Designing a nanobody against UPF0235 protein BK004_02525

A tryptophan at the end of a helix marks the site considered here on the bacterial UPF0235 protein BK004_02525. Nearby lie an aspartate, a phenylalanine and a loop containing proline. All structures and binding effects below are computed, not measured.

Target sequence: MSQTIAVKVTPRSKENRIVGFKDGVLRVRITAPPVDGKANKALVVFLADAWGVPKSSIKIIQGETSREKVLEVPDNTPLQKGMI

Starting nanobody: DVQLVESGGGVVQPGGSLRLSCVASGYTSSIYNMGWYRQAPGKEREKVAHILDDGRTYYADSAKGRFTISRDESKNTVYLQMNSLRPEDTAAYYCRAVLLIGWALYWGQGTLVTVSS

This is the structural model for those sequences.
Amino acid sequence: MSQTIAVKVTPRSKENRIVGFKDGVLRVRITAPPVDGKANKALVVFLADAWGVPKSSIKIIQGETSREKVLEVPDNTPLQKGMI
Amino acid sequence: DVQLVESGGGVVQPGGSLRLSCVASGYTSSIYNMGWYRQAPGKEREKVAHILDDGRTYYADSAKGRFTISRDESKNTVYLQMNSLRPEDTAAYYCRAVLLIGWALYWGQGTLVTVSS
């Protein structure tokens, strides 16, 4: 089973960082530029590493070319606890 | 604010062993993911191992069979036991913690490991 999370990405940032939630959207800063899918790849790698899940288990299912995305992630990711 | 302090680095001969420690303090929620990363001169930082709050572990291919990550159940401490050390393990080793609530990430200052004759 899998679950989804809404994410808003700020590319070209000084560091990779999870900023927090606002209105149910996880805000994430990524150093990579928003070109040739680089920011998308960096986002997936960063979140997979932080959550301790394989990067292949995270999929962008909406908003591939948008800063506002929906990701599909494994059920064993503690999304509900992290949203507090 | 969260602080991570690494210790246990040093100089050791090939084939030797070292045990790294990382003590976390100042956290306001439990730590979800504790891990070890390393960076050799001129190279990118790479993950070595992590341990999650439910005990699941991960090892990079370069570490499997030689390194063991563990966590003190009652404490805020993670260890990396490094056996059969090789010159290519020479690097600064960094601890990283990810908090359960909010997934805030914190890094330690690093401890140097040198493997040489």

Numbering runs sequentially along each chain, without an antibody scheme. Changes are always to the binder, and each variant is made from and compared with the incumbent, the best design so far.

We begin with N33S and L105E. In CDR1, Asn33 hydrogen-bonds to the backbone of target Asp49 and Ala50, while Leu105 in CDR3 rests on target Ile18 and Phe46. All told, the variant is predicted to bind far more weakly. No reliable pose emerges. Serine may be too short to reach, and glutamate brings charge to a nonpolar patch.

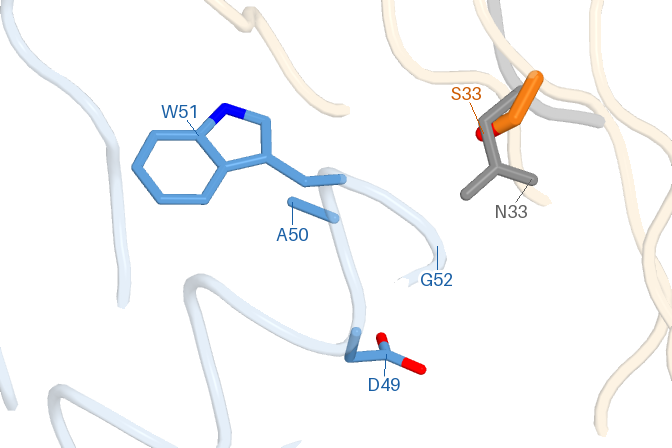
N33S overlaid on the incumbent's pose near target Asp49 and Ala50, with the old side chain gray, the new one orange and target residues blue. In every panel, a dashed line is a polar contact in that particular model; the discussion ignores those that don't recur across predictions.

Next come Y32H and R56L. Tyr32 in CDR1 hydrogen-bonds to the backbone of target Trp51 and lies against Trp51 and Pro78; Arg56 in CDR2 touches target Asn76. With these changes, predicted binding comes out much weaker than the incumbent's. The placement is uncertain, perhaps because histidine lacks tyrosine's reach and leucine is a poor partner for a polar amide.

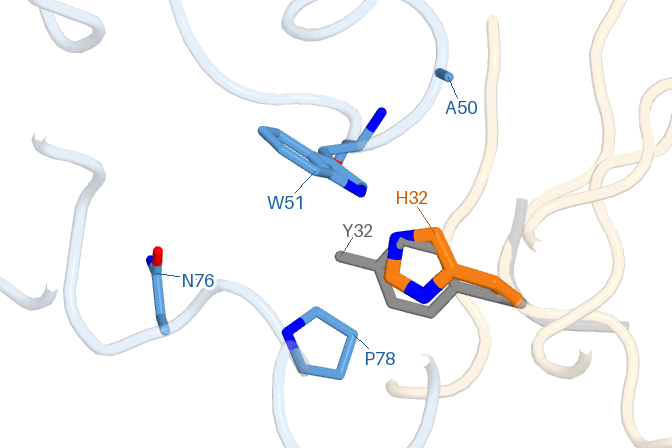
Y32H overlaid on the incumbent's pose near target Trp51 and Pro78.

Y32I replaces the same tyrosine, alongside L52Q at a CDR2 leucine that only grazes target Trp51 and Gly52. With this pair, modelled binding weakens sharply. There is no trustworthy pose. Isoleucine has neither ring nor hydroxyl, which makes it the likelier cause.

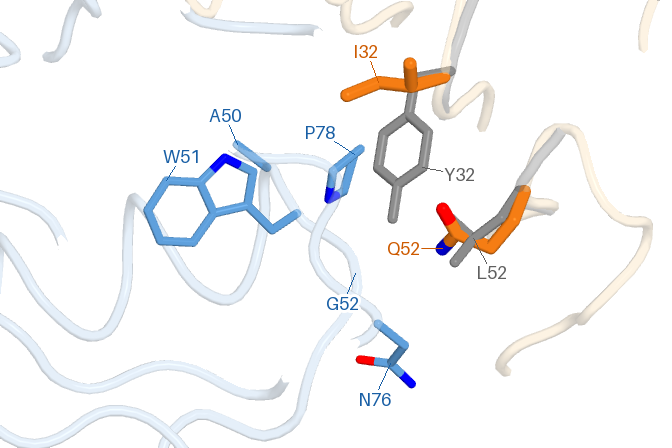
Y32I and L52Q overlaid on the incumbent's pose near target Trp51, Gly52 and Pro78.

Y32D and N33T alter both CDR1 residues that bond to the target backbone from Asp49 to Trp51. Overall, the variant is expected to bind much more weakly. It finds no settled position. Both side chains are shorter, and aspartate may be repelled by backbone carbonyls at the helix end.

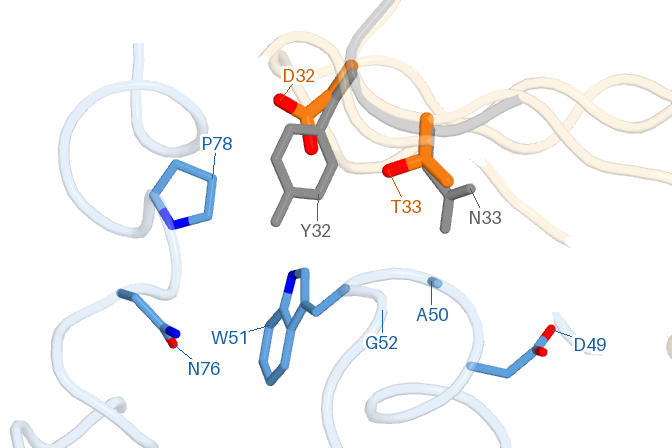
Y32D and N33T overlaid on the incumbent's pose near target Asp49 to Gly52.

Y32W exchanges the ring beside target Trp51, and W103H replaces a CDR3 tryptophan touching target Ile18, Phe21, Leu26, Trp51, Leu79 and Gly82. Computed binding comes out far below the incumbent's. No dependable pose results. Histidine probably cannot fill so broad a hydrophobic surface, and tryptophan at 32 lacks the hydroxyl.

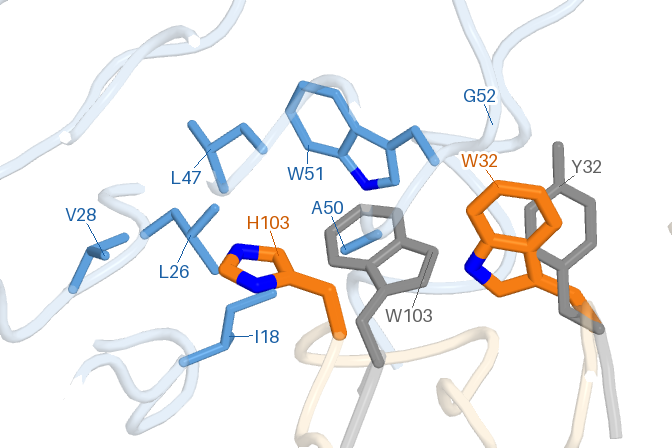
W103H and Y32W overlaid on the incumbent's pose near target Ile18, Leu26 and Trp51.

N33F replaces the amide bonded to target Asp49 and Ala50, and R56K the arginine against target Asn76. With both, predicted binding drops steeply. The arrangement is unresolved. Lysine keeps the charge, so suspicion falls on phenylalanine, whose side chain cannot donate hydrogen bonds.

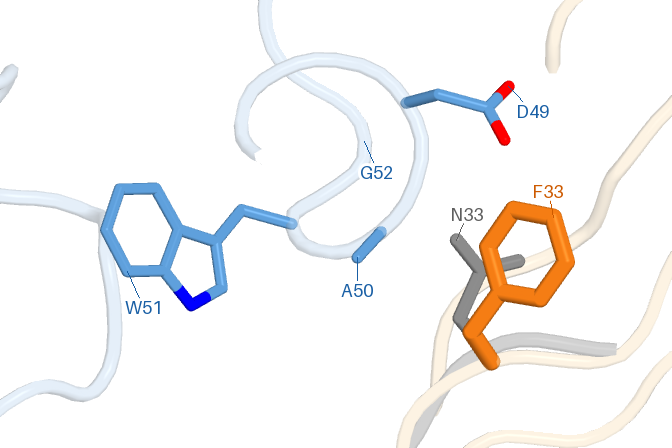
N33F overlaid on the incumbent's pose near target Asp49 and Ala50.

R96V and I101Y both lie in CDR3. Arg96 forms a salt bridge and a backbone hydrogen bond with target Asp49, and Ile101 touches target Ile84. Altogether, the variant is modelled as binding far more weakly. It has no convincing pose. Valine can replace neither of arginine's interactions, a plausible explanation, though tyrosine may contribute.

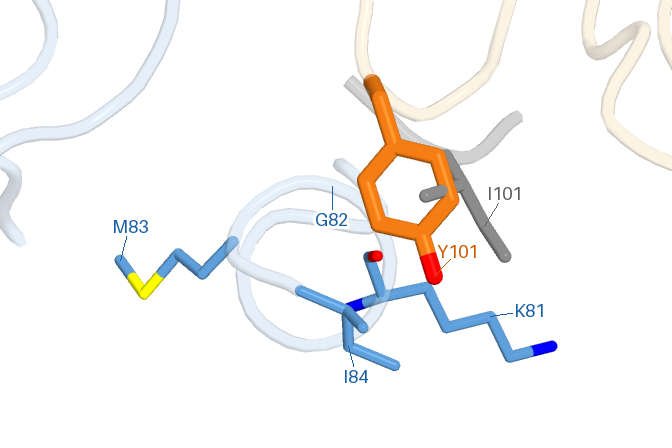
I101Y overlaid on the incumbent's pose near target Lys81 to Ile84.

L100Y and I101P change the CDR3 pair touching target Pro78 and Lys81, and Ile84, respectively. Expected binding comes out much weaker than the incumbent's. The model cannot place it confidently. Proline may distort the loop, or tyrosine may crowd its neighbors.

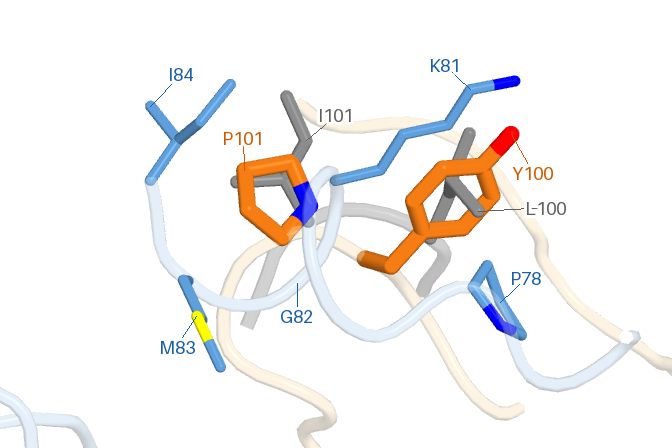
L100Y and I101P overlaid on the incumbent's pose near target Pro78, Lys81 and Ile84.

G102S replaces a glycine that makes a backbone-to-backbone hydrogen bond with target Gly82, and L105F replaces the leucine on target Ile18 and Phe46. With these, predicted binding improves, and the variant becomes the incumbent. Phe105 lies against target Phe46 and Ala50, while Ser102 gives up the hydrogen bond and just brushes Ile18.

Elsewhere, binder Arg56 gains hydrogen bonding to target Asn76, Leu52 settles on target Gly52, and Trp103 reaches target Pro78. Binder Tyr32 loses its hydrogen bond, and Tyr37 and Leu100 lose some packing. The larger ring plausibly covers the helix better, but the interface shifts too widely to credit one change.

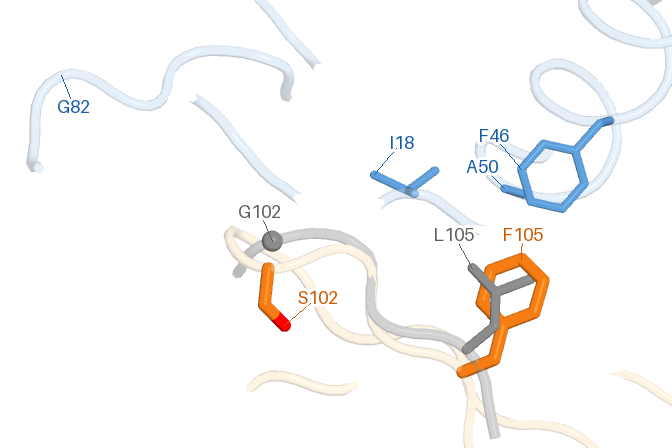
L105F and G102S with target Ile18, Phe46, Ala50 and Gly82.

L52Y and R56E alter the CDR2 residues now resting on target Gly52 and bonded to target Asn76. All told, the variant is predicted to bind far more weakly. No reliable pose remains. Glutamate cannot donate hydrogen bonds as arginine does, and tyrosine may be too bulky.

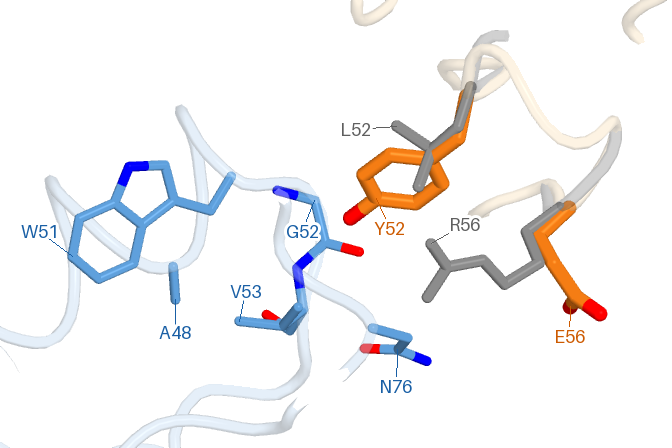
L52Y and R56E overlaid on the incumbent's pose near target Gly52 and Asn76.

N33Q lengthens the amide bonded to target Asp49 and Ala50, and I101W replaces an isoleucine now touching target Lys81. Modelled binding comes out stronger than the incumbent's, so both changes carry forward. Gln33 keeps both backbone bonds, Trp101 spreads over target Pro78, Leu79 and Gln80, and binder Tyr32 regains its hydrogen bond. The broad indole probably helps by covering the loop, although its effect is not isolated.

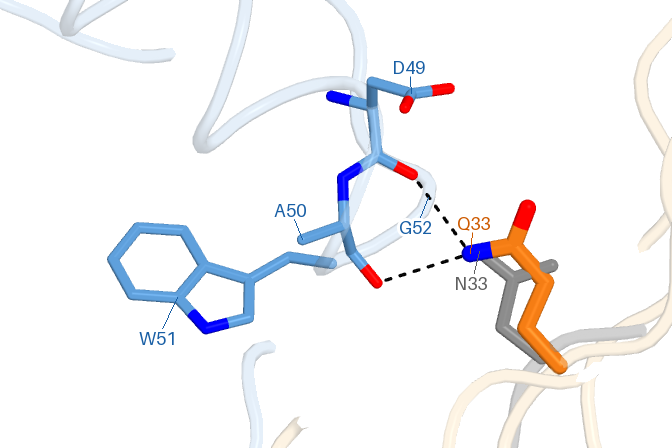
N33Q with target Asp49, Ala50, Trp51 and Gly52.

V98L enlarges a CDR3 valine that scarcely meets target Ala50, and L100I reshapes the leucine on target Pro78. With these, computed binding weakens greatly. Leu98 now packs against Ala50 and Ile100 still meets Pro78, but binder Arg56 loses all contact with target Asn76. The local contacts do not explain the drop; a shift that pulls CDR2 away might.

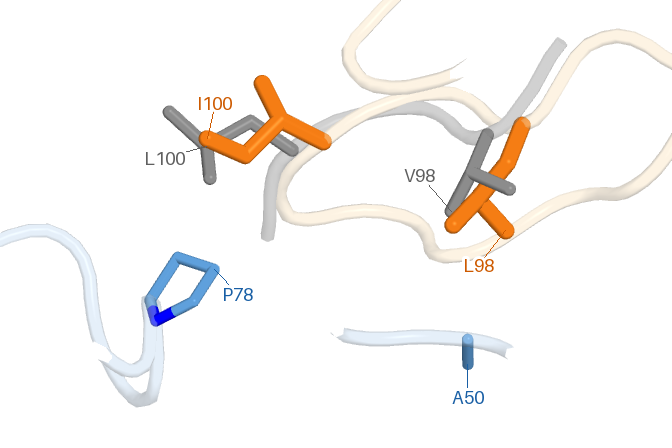
L100I and V98L with target Ala50 and Pro78.

Q33H replaces the amide bonded to target Asp49 and Ala50, and W101M the ring over target Pro78 to Gln80. Overall, the variant is expected to bind much more weakly. His33 bonds only to Ala50, and Met101 touches target Lys81 instead. Binder Trp103 gains contact with Ala50, but Tyr32 lets go of target Trp51 and Arg56 loses its bond to the Asn76 backbone. Less loop coverage and fewer hydrogen bonds probably both matter.

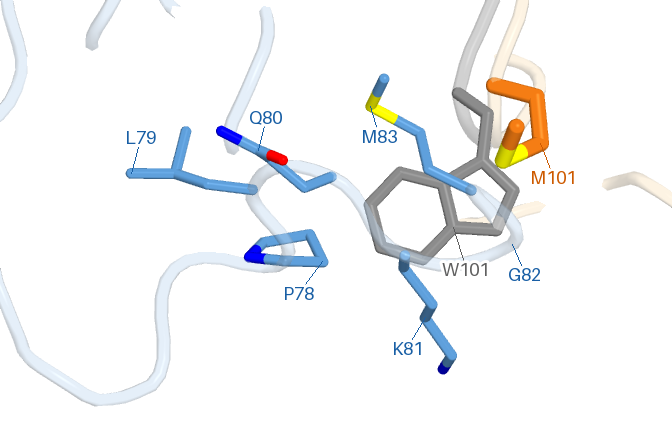
W101M with target Pro78 to Met83.

W101I restores isoleucine in place of that same ring, and F105P replaces the phenylalanine on target Phe46 and Ala50. Predicted binding comes out far weaker than the incumbent's. The pose is undetermined. Earlier incumbents tolerated Ile101, so proline, smaller and restrictive to the backbone, is the stronger suspect.

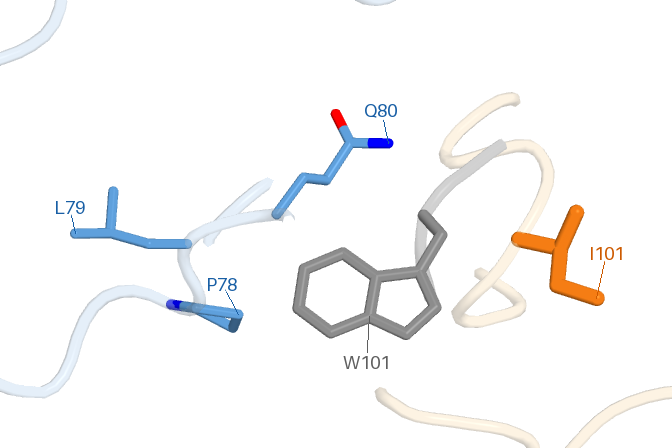
W101I overlaid on the incumbent's pose near target Pro78, Leu79 and Gln80.

Y32I and W103L replace two rings that touch target Trp51 and Pro78, with Trp103 also meeting target Ile18. With both, modelled binding falls sharply. No credible pose is found, suggesting that hydrophobicity alone cannot substitute for these rings.

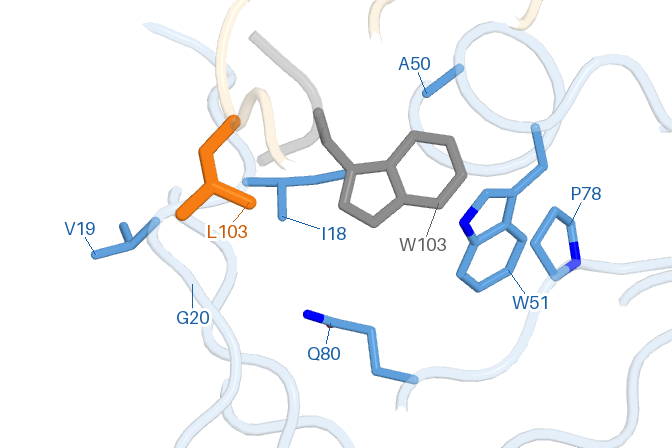
W103L overlaid on the incumbent's pose near target Ile18, Trp51 and Pro78.

S102R replaces the serine brushing target Ile18, and F105M the ring on target Phe46 and Ala50. All told, the variant is predicted to bind more weakly. Arg102 touches target Gly20 and Met105 keeps both helix contacts, but binder Arg56 loses its hydrogen bonds to target Asn76 and Leu100 leaves target Pro78. A bulky arginine or a flexible methionine may seat the binder differently.

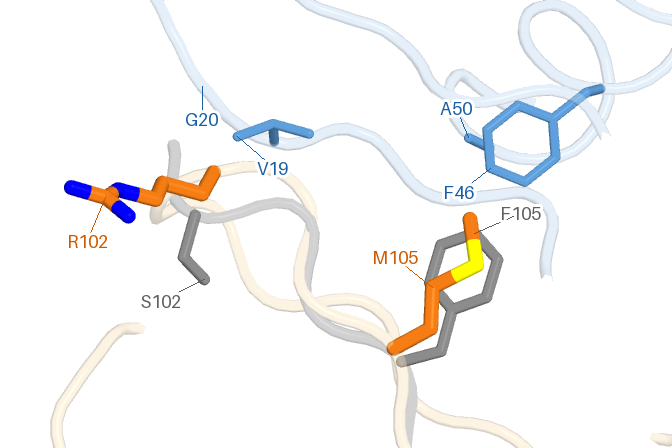
F105M and S102R with target Gly20, Phe46 and Ala50.

The best design carries N33Q, I101W, G102S and L105F. It has a confidently modelled interface and is predicted to bind far better than the start.

Final nanobody: DVQLVESGGGVVQPGGSLRLSCVASGYTSSIYQMGWYRQAPGKEREKVAHILDDGRTYYADSAKGRFTISRDESKNTVYLQMNSLRPEDTAAYYCRAVLLWSWAFYWGQGTLVTVSS

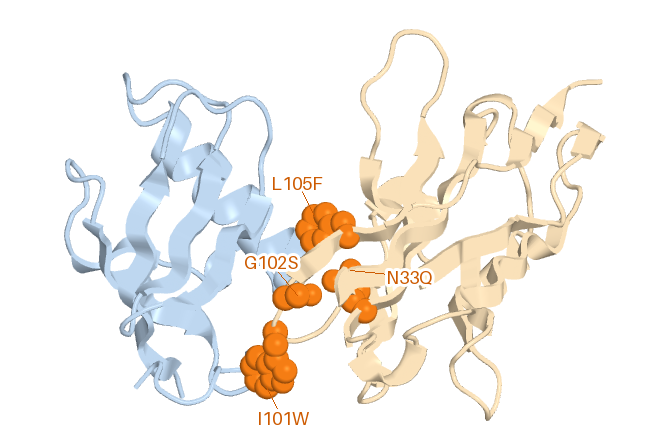
The final complex, with the target pale blue, the binder pale orange and side chains that differ from the start as orange spheres.

What does this target want? The predictions favor hydrogen-bond donors and positive charge around its helix end: binder Lys47 and Arg96 form salt bridges with target Asp49, Tyr37 hydrogen-bonds to it, and an amide at 33 reaches the neighboring backbone. They also favor large rings on its nonpolar surfaces: binder Tyr32 and Trp103 against target Trp51 and Pro78, Trp101 over target Pro78 to Gln80, and Phe105 on target Phe46 and Ala50. Binder Leu100 adds to the cover of Pro78, and Arg56 holds target Asn76.

Because changes came in pairs, individual assignments remain inferences. Still, the predictions disfavor replacing Tyr32, shrinking the CDR3 rings, removing the amide at 33 or either arginine, and placing proline at 101 or 105 or negative charge at 105. Even conservative changes deserve caution when they cost contacts across the interface.